Client: My target is a LysR family transcriptional regulator from an Alphaproteobacteria bacterium.

Its sequence is: MAKPTLRIDLEGGGAIGPGKARLLELIRETGSLAAAARGLRMSYRRAWLLVNSLEQSFGLDMTRAQAGGRSGGRTELTEAGHAILATYRAAERACLRATAKPLAALDALVRSEPQRNQAGAKAAVVGLKSCAKRQKRVQSKTAATASDKT

My starting minibinder, 70 residues long, is: TEEEFLKLYIGAMKKDLKGLSEKELEKIIKEDIEEYKKSPEYKKDIEEFKKDPKKAKKIVKEFYKKKFPN

Structure prediction before any mutation:
């Protein structure tokens, strides 16, 4: 099933995508960068580099140490970290909603050229454009014929 | 000197993973090191460490303390 991948490139360099967003979520949930890395099946070093990259991209700290008192220190998101994560997830949800129909049509095209009954046939042809930005022009035709090698 | 870098790396993970038994900690560290050594980051980090071991060791040590102090 087709799905978009949202990458937001920032002016001045850097980006945030699903991997960095998920890493922030796991840090929030686990209180540990190493535990978050384990949850993503990546090394601690890689997770550290991703957090550092976000901090360089935004010029803000994403995490802070909480004083350890009774159970040792914990890592938590800063206010900026929470805001950036929330903003990314809101943008992702909007993108998923906006692209749902075109991506379903894309699935129908990728599935097979010999498909005979197409659920929602009246809409399948319009998914050839970019991610839901507009779909005016070409209907269809191009991708269907190009893929048909006859 | 590769062993010196890994010693600092392991130290940072131990500070981040406080509250675990020695057995759990050893398992997590072992798995992380295996994953790290397979990665392109490992080769790059070792090359940087060889170029300037004093500066790299100091930066890594101070950064880990700052980011994950206890």
């Amino acid at each position: 099933m087709a799905k978009p991948t949202l990458r937001i490139d920032l002016e001045g360099g850097g980006a945030i995508g699903p991997g960095k967003a998920r890493l922030l979520e796991l840090i929030r949930e686990t209180g540990s960068l190493a535990a978050a890395a384990r949850g993503l099946r990546m090394s601690y070093r890689r997770a550290w580099l991703l957090v550092n990259s976000l901090e360089q991209s935004f010029g803000l700290d994403m995490t802070r140490a909480q004083a350890g008192g009774r159970s040792g220190g914990r890592t938590e998101l800063t206010e900026a970290g929470h805001a950036i994560l929330a903003t990314y997830r809101a943008a992702e949800r909007a993108c998923l909603r906006a692209t749902a129909k075109p991506l379903a049509a894309l699935d129908a095209l990728v599935r097979s050229e010999p498909q005979r009954n197409q659920a929602g046939a009246k809409a399948a042809v319009v998914g050839l454009k970019s991610c839901a930005k507009r779909q005016k022009r070409v209907q269809s035709k191009t991708a269907a014929t190009a893929s048909d090698k006859t | 000197t590769e062993e010196e870098f890994l010693k600092l790396y392991i130290g940072a993970m131990k500070k981040d993973l406080k509250g675990l038994s020695e057995k759990e900690l050893e398992k997590i560290i072992k798995e992380d090191i295996e994953e790290y050594k397979k990665s392109p980051e490992y080769k790059k980090d070792i090359e940087e460490f060889k170029k300037d071991p004093k500066k790299a060791k100091k930066i890594v040590k101070e950064f880990y303390k700052k980011k994950f102090p206890n």

Where does it sit?

Consultant: On a largely helical patch of the target, which includes Ser32 to Ala34, Met42, the aromatics Tyr44 and Trp48, and the charged Arg38, Arg45, Arg46 and Glu55. All structures and outcomes here come from comparing computed models, not from measurement.

Client: Does the binder variant Phe63Tyr retain less affinity than the start?

Consultant: Yes, it is predicted to retain far less. Phe63, in helix 4, rests against target Trp48, and with tyrosine the binder has no reliable placement. The added hydroxyl may not fit there.

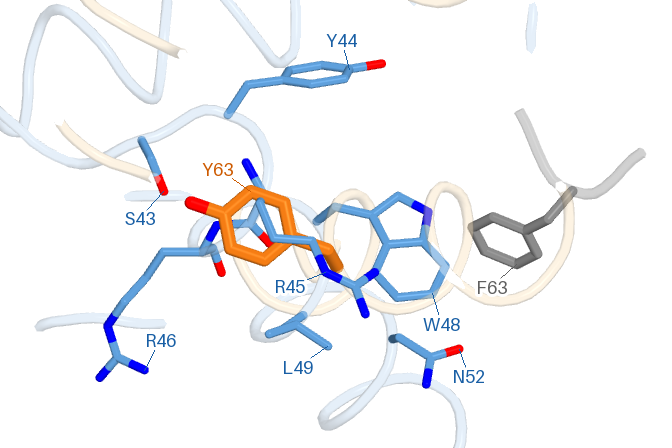
Phe63Tyr overlaid on the earlier pose, with the old side chain gray, the new one orange and target residues, including Tyr44 and Trp48, blue. Only one of the repeated predictions is pictured each time, with dashes for its possible hydrogen bonds; the description keeps to bonds found in a majority of the models.

Client: Does Asp16Phe weaken binding?

Consultant: Yes, predicted binding drops sharply. Asp16, in helix 1, hydrogen-bonds to target Ser32 and the backbone of Leu33 and Ala34. Phenylalanine cannot make those bonds, which probably explains why no convincing complex emerges.

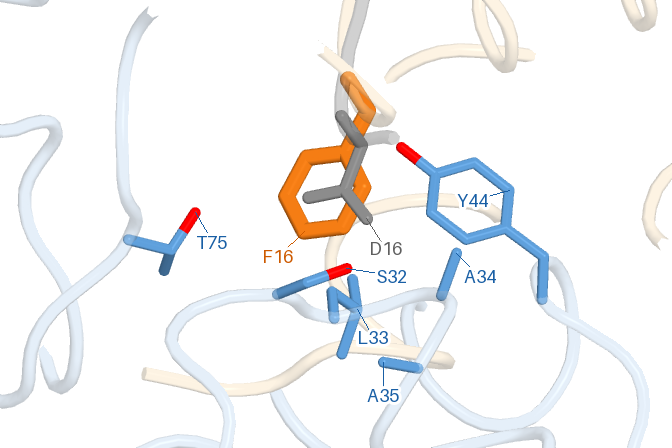
Asp16Phe on the earlier pose, beside target Ser32, Leu33 and Ala34.

Client: Is it correct to say that Asp32Thr outperforms the start?

Consultant: No, it is predicted to underperform badly. Asp32, in helix 2, touches target Ser43 and hydrogen-bonds to the backbone of Tyr44. Threonine leaves the docking uncertain, perhaps because this uncharged, branched side chain cannot keep that bond.

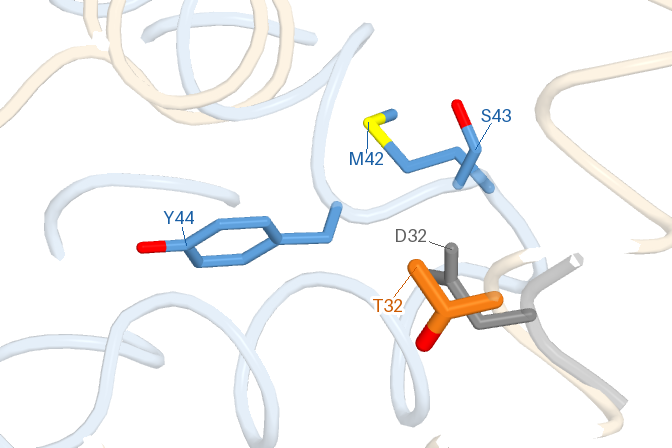
Asp32Thr on the earlier pose, beside target Met42, Ser43 and Tyr44.

Client: Does Asp16His/Phe68Leu retain less affinity?

Consultant: Yes, far less is expected, with no dependable pose. The Asp16 carboxylate is gone, and loop residue Phe68, which grazes target Tyr44 and Thr75, changes too. I suspect position 16, but the two effects cannot be separated.

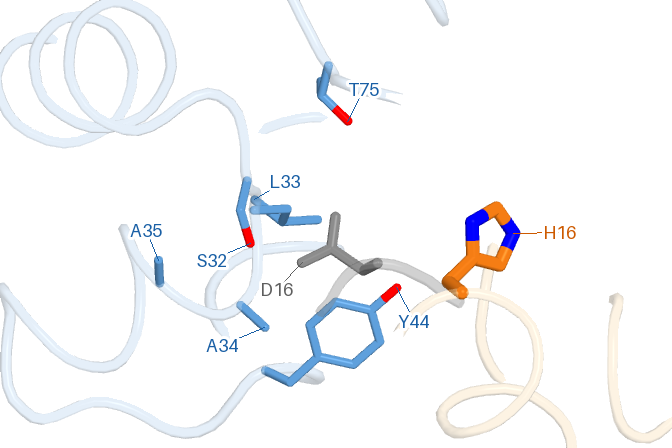
Asp16His on the earlier pose, near target Ser32, Ala34 and Tyr44.

Client: Does Pro40Glu weaken binding?

Consultant: Yes, severely in the prediction, which no longer settles on a complex. Pro40, in helix 3, has no lasting contact with the target, so contacts don't explain this. Proline may help shape the binder itself.

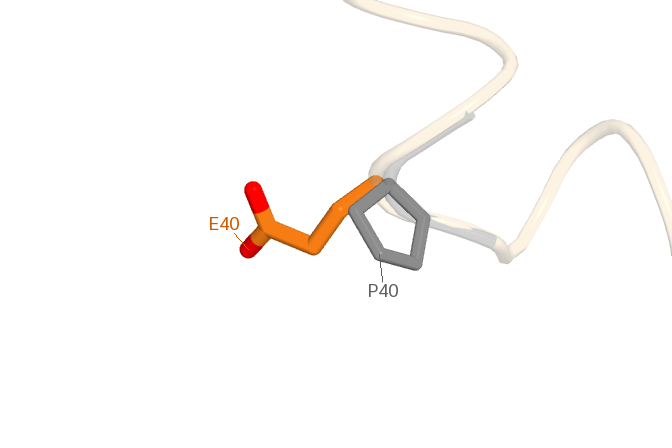
Pro40Glu on the earlier pose, with no target residue close enough to draw.

Client: Does Pro69Ala outperform the start?

Consultant: No, its computed binding is far poorer. Pro69, in the terminal loop, only brushes target Ala65 and Gly73, too little contact to explain why the alanine variant cannot be placed reliably.

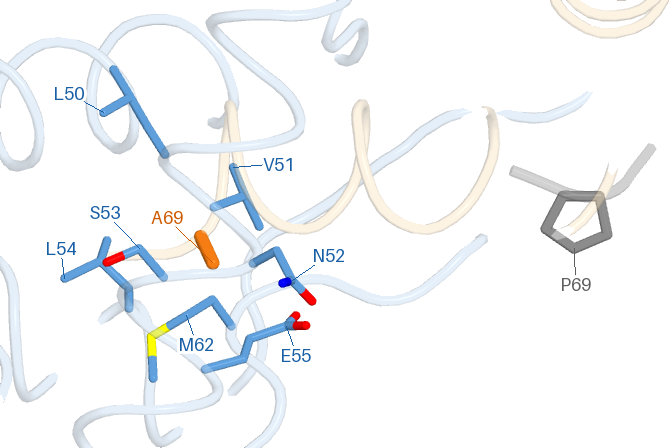
Pro69Ala on the earlier pose, with target Val51, Asn52 and Glu55.

Client: Does Asp16Ile/Lys67Trp retain less affinity?

Consultant: Yes, much less as modelled, and its position is unresolved. Isoleucine cannot make Asp16's hydrogen bonds, and tryptophan cannot keep the salt bridge from Lys67, in helix 4, to target Glu55. Either loss could be responsible.

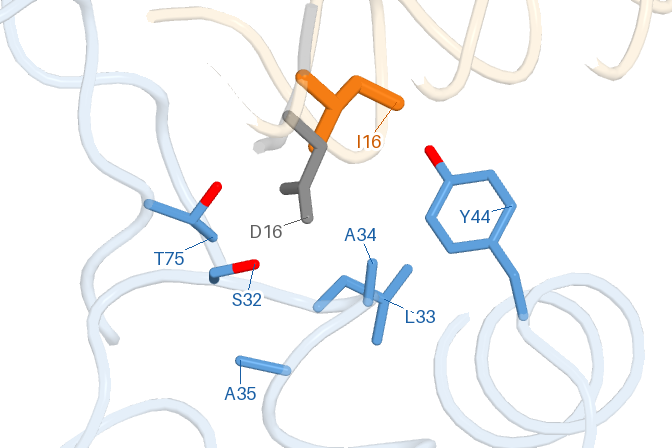
Asp16Ile on the earlier pose, beside target Ser32, Leu33 and Ala34.

Client: Does Ala12His weaken binding?

Consultant: Yes, the predicted loss is large. Ala12, in helix 1, lies against target Tyr44. Histidine yields no credible complex, which suggests little room for a ring. The starting sequence remains the working design.

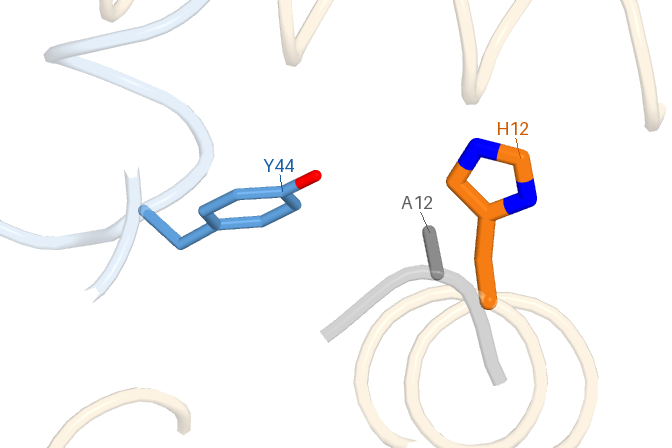
Ala12His on the earlier pose, next to target Tyr44.

Client: Is it correct to say that Glu35Leu outperforms the working design?

Consultant: Correct, it is predicted to bind better. Both side chains reach from helix 2 to target Met42, but leucine is plausibly a better partner for nonpolar methionine than a charged glutamate is. The working design now carries Leu35.

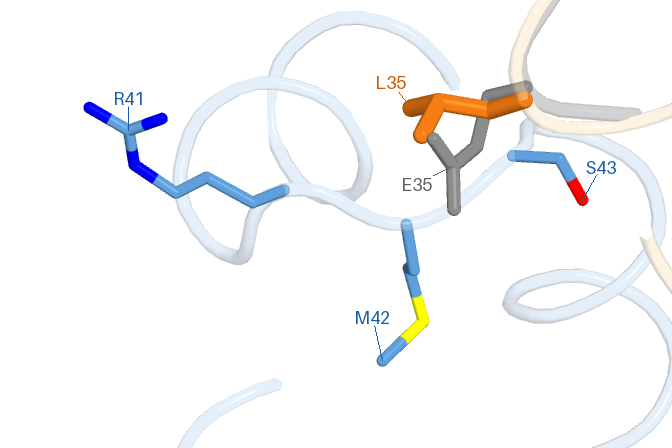
Glu35Leu beside target Arg41, Met42 and Ser43.

Client: Does Phe63His retain less affinity than that design?

Consultant: No, it is predicted to hold more. Histidine keeps phenylalanine's contact with target Trp48 and adds hydrogen bonds to Tyr44 and Trp48. Binder Tyr9 and Ile59 also gain contact with Trp48. A compact polar ring seems to fit where the longer tyrosine does not. His63 is carried forward.

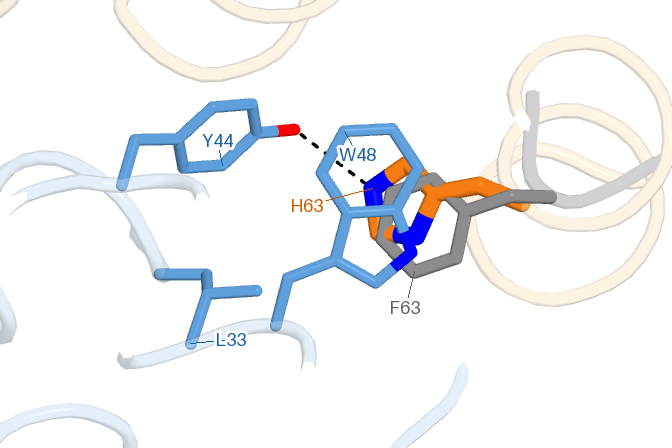
Phe63His among target Leu33, Tyr44 and Trp48.

Client: Does Lys67Arg/Phe68Val weaken binding?

Consultant: No, it strengthens predicted binding. Lys67 pairs with target Glu55 and, in the working design, hydrogen-bonds to Thr63. Arginine keeps the salt bridge, lies against target Val51, and trades the Thr63 bond for one to Asn52 and, through its own backbone, one to Thr75. Residue 68 skims target Tyr44 and Ala65 either way.

Elsewhere, binder Lys66 gains a salt bridge to target Asp61, Leu35 reaches target Ser43, and Pro69 shifts from target Ala65 to Gly73. Arginine's broad charged group could explain the gain, but neither substitution is tested alone. Both join the working design.

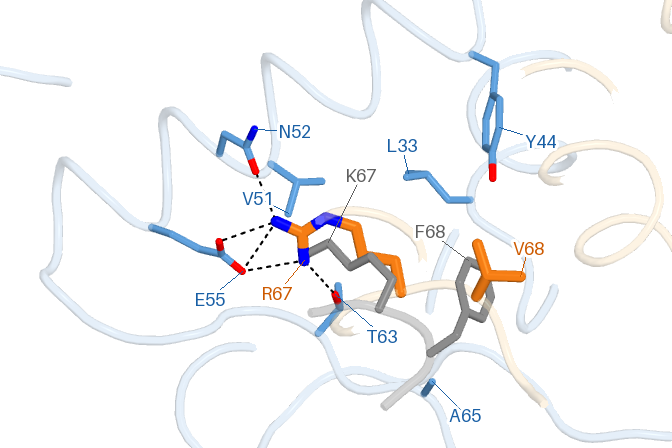
Lys67Arg/Phe68Val with target Tyr44, Val51, Asn52, Glu55 and Ala65.

Client: Does Ile33Val/Ile59Glu outperform the working design?

Consultant: No, it is expected to underperform. Binder residue 33, in helix 2, has no stable target contact either way. Glu59, in helix 4, keeps isoleucine's contact with target Trp48 and adds a salt bridge to Arg45. However, binder Tyr9 loses its hydrogen bond to the target's Tyr44 backbone and its contact with Trp48. Those losses may outweigh the new bridge, though either substitution could be at fault.

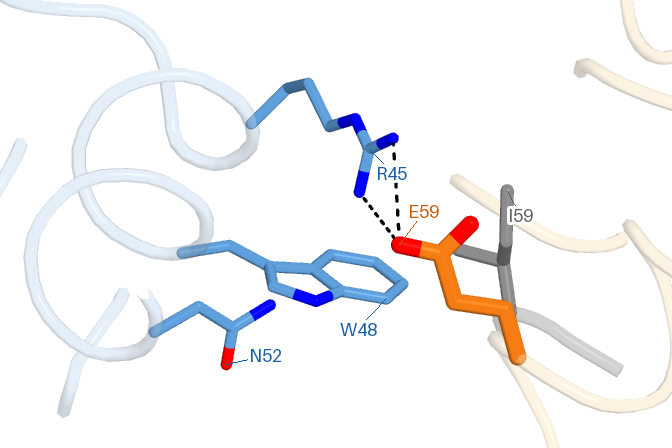
Ile59Glu near target Arg45, Trp48 and Asn52.

Client: Does Ala12Ile retain less affinity?

Consultant: Yes, far less by prediction. Ala12 now touches target Tyr44 only lightly, yet isoleucine, like histidine, leaves no trustworthy pose. Bulk is the likely common problem.

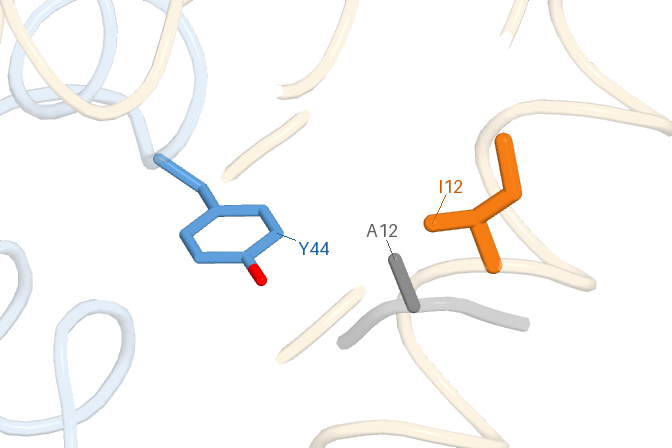
Ala12Ile on the earlier pose, next to target Tyr44.

Client: Does Phe5Tyr/Val60Phe weaken binding?

Consultant: No, modelled binding looks about the same. In helix 1, residue 5 gives up target Trp48 and just grazes Arg45, while in helix 4, residue 60 goes from brushing Trp48 to packing against it. These shifts may offset each other, although binder Tyr9, Leu35 and Glu41 also lose some contact. Neither substitution is kept.

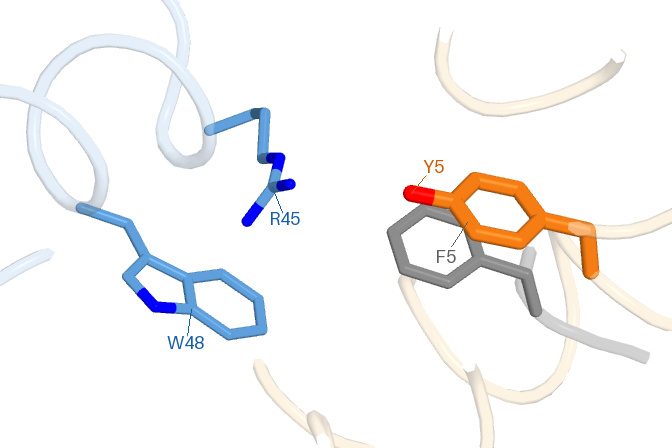
Phe5Tyr beside target Arg45 and Trp48.

Client: Is it correct to say that Leu17Phe/Arg67His outperforms the working design?

Consultant: No, it falls far short in predicted binding, with no clear docking. Loop residue Leu17 nestles against target Ala34 and Ala35, where phenylalanine might crowd. Histidine is shorter than arginine and mostly neutral, so it might lose the bridge to target Glu55. Either could account for the result.

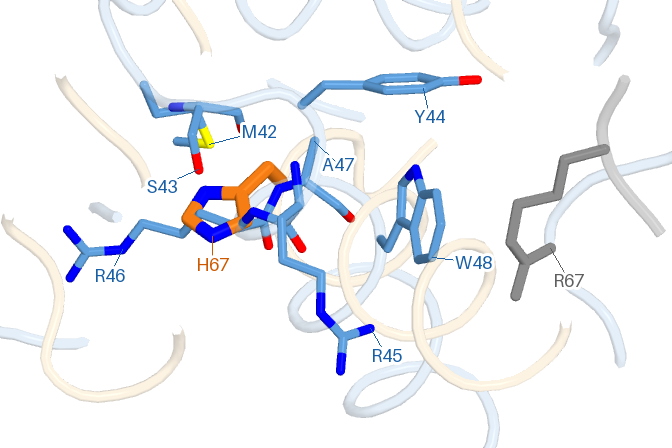
Arg67His on the earlier pose, with target Tyr44, Arg45 and Trp48.

Client: Does Ile10Thr retain less affinity?

Consultant: Yes, its computed affinity is lower. Neither side chain at this helix 1 position holds a contact with the target, so the cause is probably indirect, perhaps looser packing within the binder. Binder Leu35 loses target Ser43, while Val60 gains target Trp48. Ile10 stays.

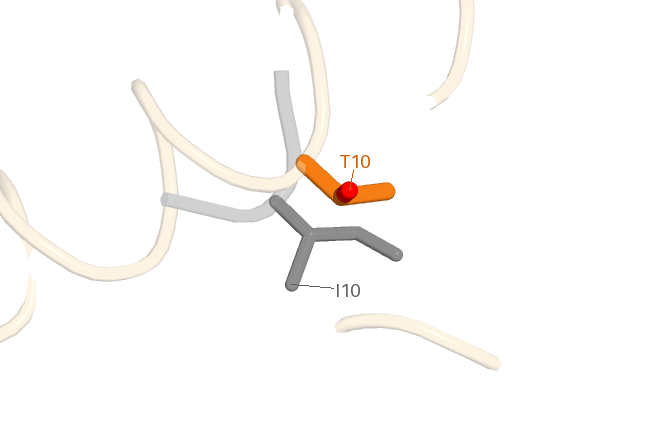
Ile10Thr, with no target residue close enough to draw.

Client: Does Leu35Glu weaken binding?

Consultant: Yes, the predicted drop is steep. Leu35 lies against target Met42 and Ser43, and restoring glutamate leaves the binder without a reliable placement. That supports a nonpolar preference here, although contacts don't explain the size of the drop, since the start docks with glutamate.

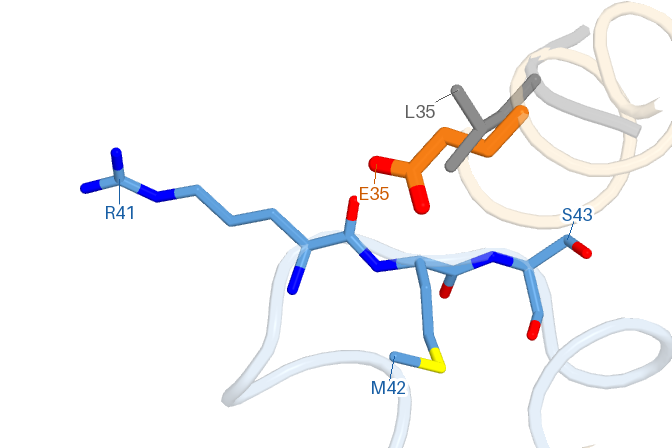
Leu35Glu on the earlier pose, beside target Arg41, Met42 and Ser43.

Client: Which design is best overall?

Consultant: The one carrying Glu35Leu/Phe63His/Lys67Arg/Phe68Val. It is predicted to bind far better than the start, and its interface is modelled with confidence.

Its sequence is: TEEEFLKLYIGAMKKDLKGLSEKELEKIIKEDIELYKKSPEYKKDIEEFKKDPKKAKKIVKEHYKKRVPN

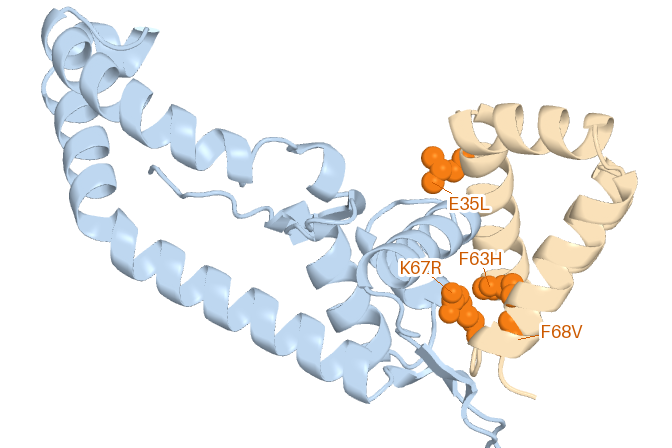
The whole final complex, with the target pale blue, the binder pale orange and side chains that differ from the start as orange spheres.

Client: What does this target want from a binder?

Consultant: The predictions favor aspartates at binder positions 16 and 32, where they hydrogen-bond to the target's backbone, nonpolar leucine at 35 against target Met42, and histidine at 63 bonding to target Tyr44 and Trp48. They also favor arginine at 67, facing target Asn52 and Glu55, together with valine at 68. Binder Tyr9 lies across target Tyr44, Arg45 and Trp48, while binder Glu41 and Asp45 pair with target Arg46 and Arg45 respectively, though no substitution tests those three positions.

The predictions argue against bulk at binder position 12, tyrosine at 63, glutamate at 35 and replacing either backbone-binding aspartate. They also favor keeping Ile10, Pro40 and Pro69, so a residue with little or no target contact is not necessarily free to change.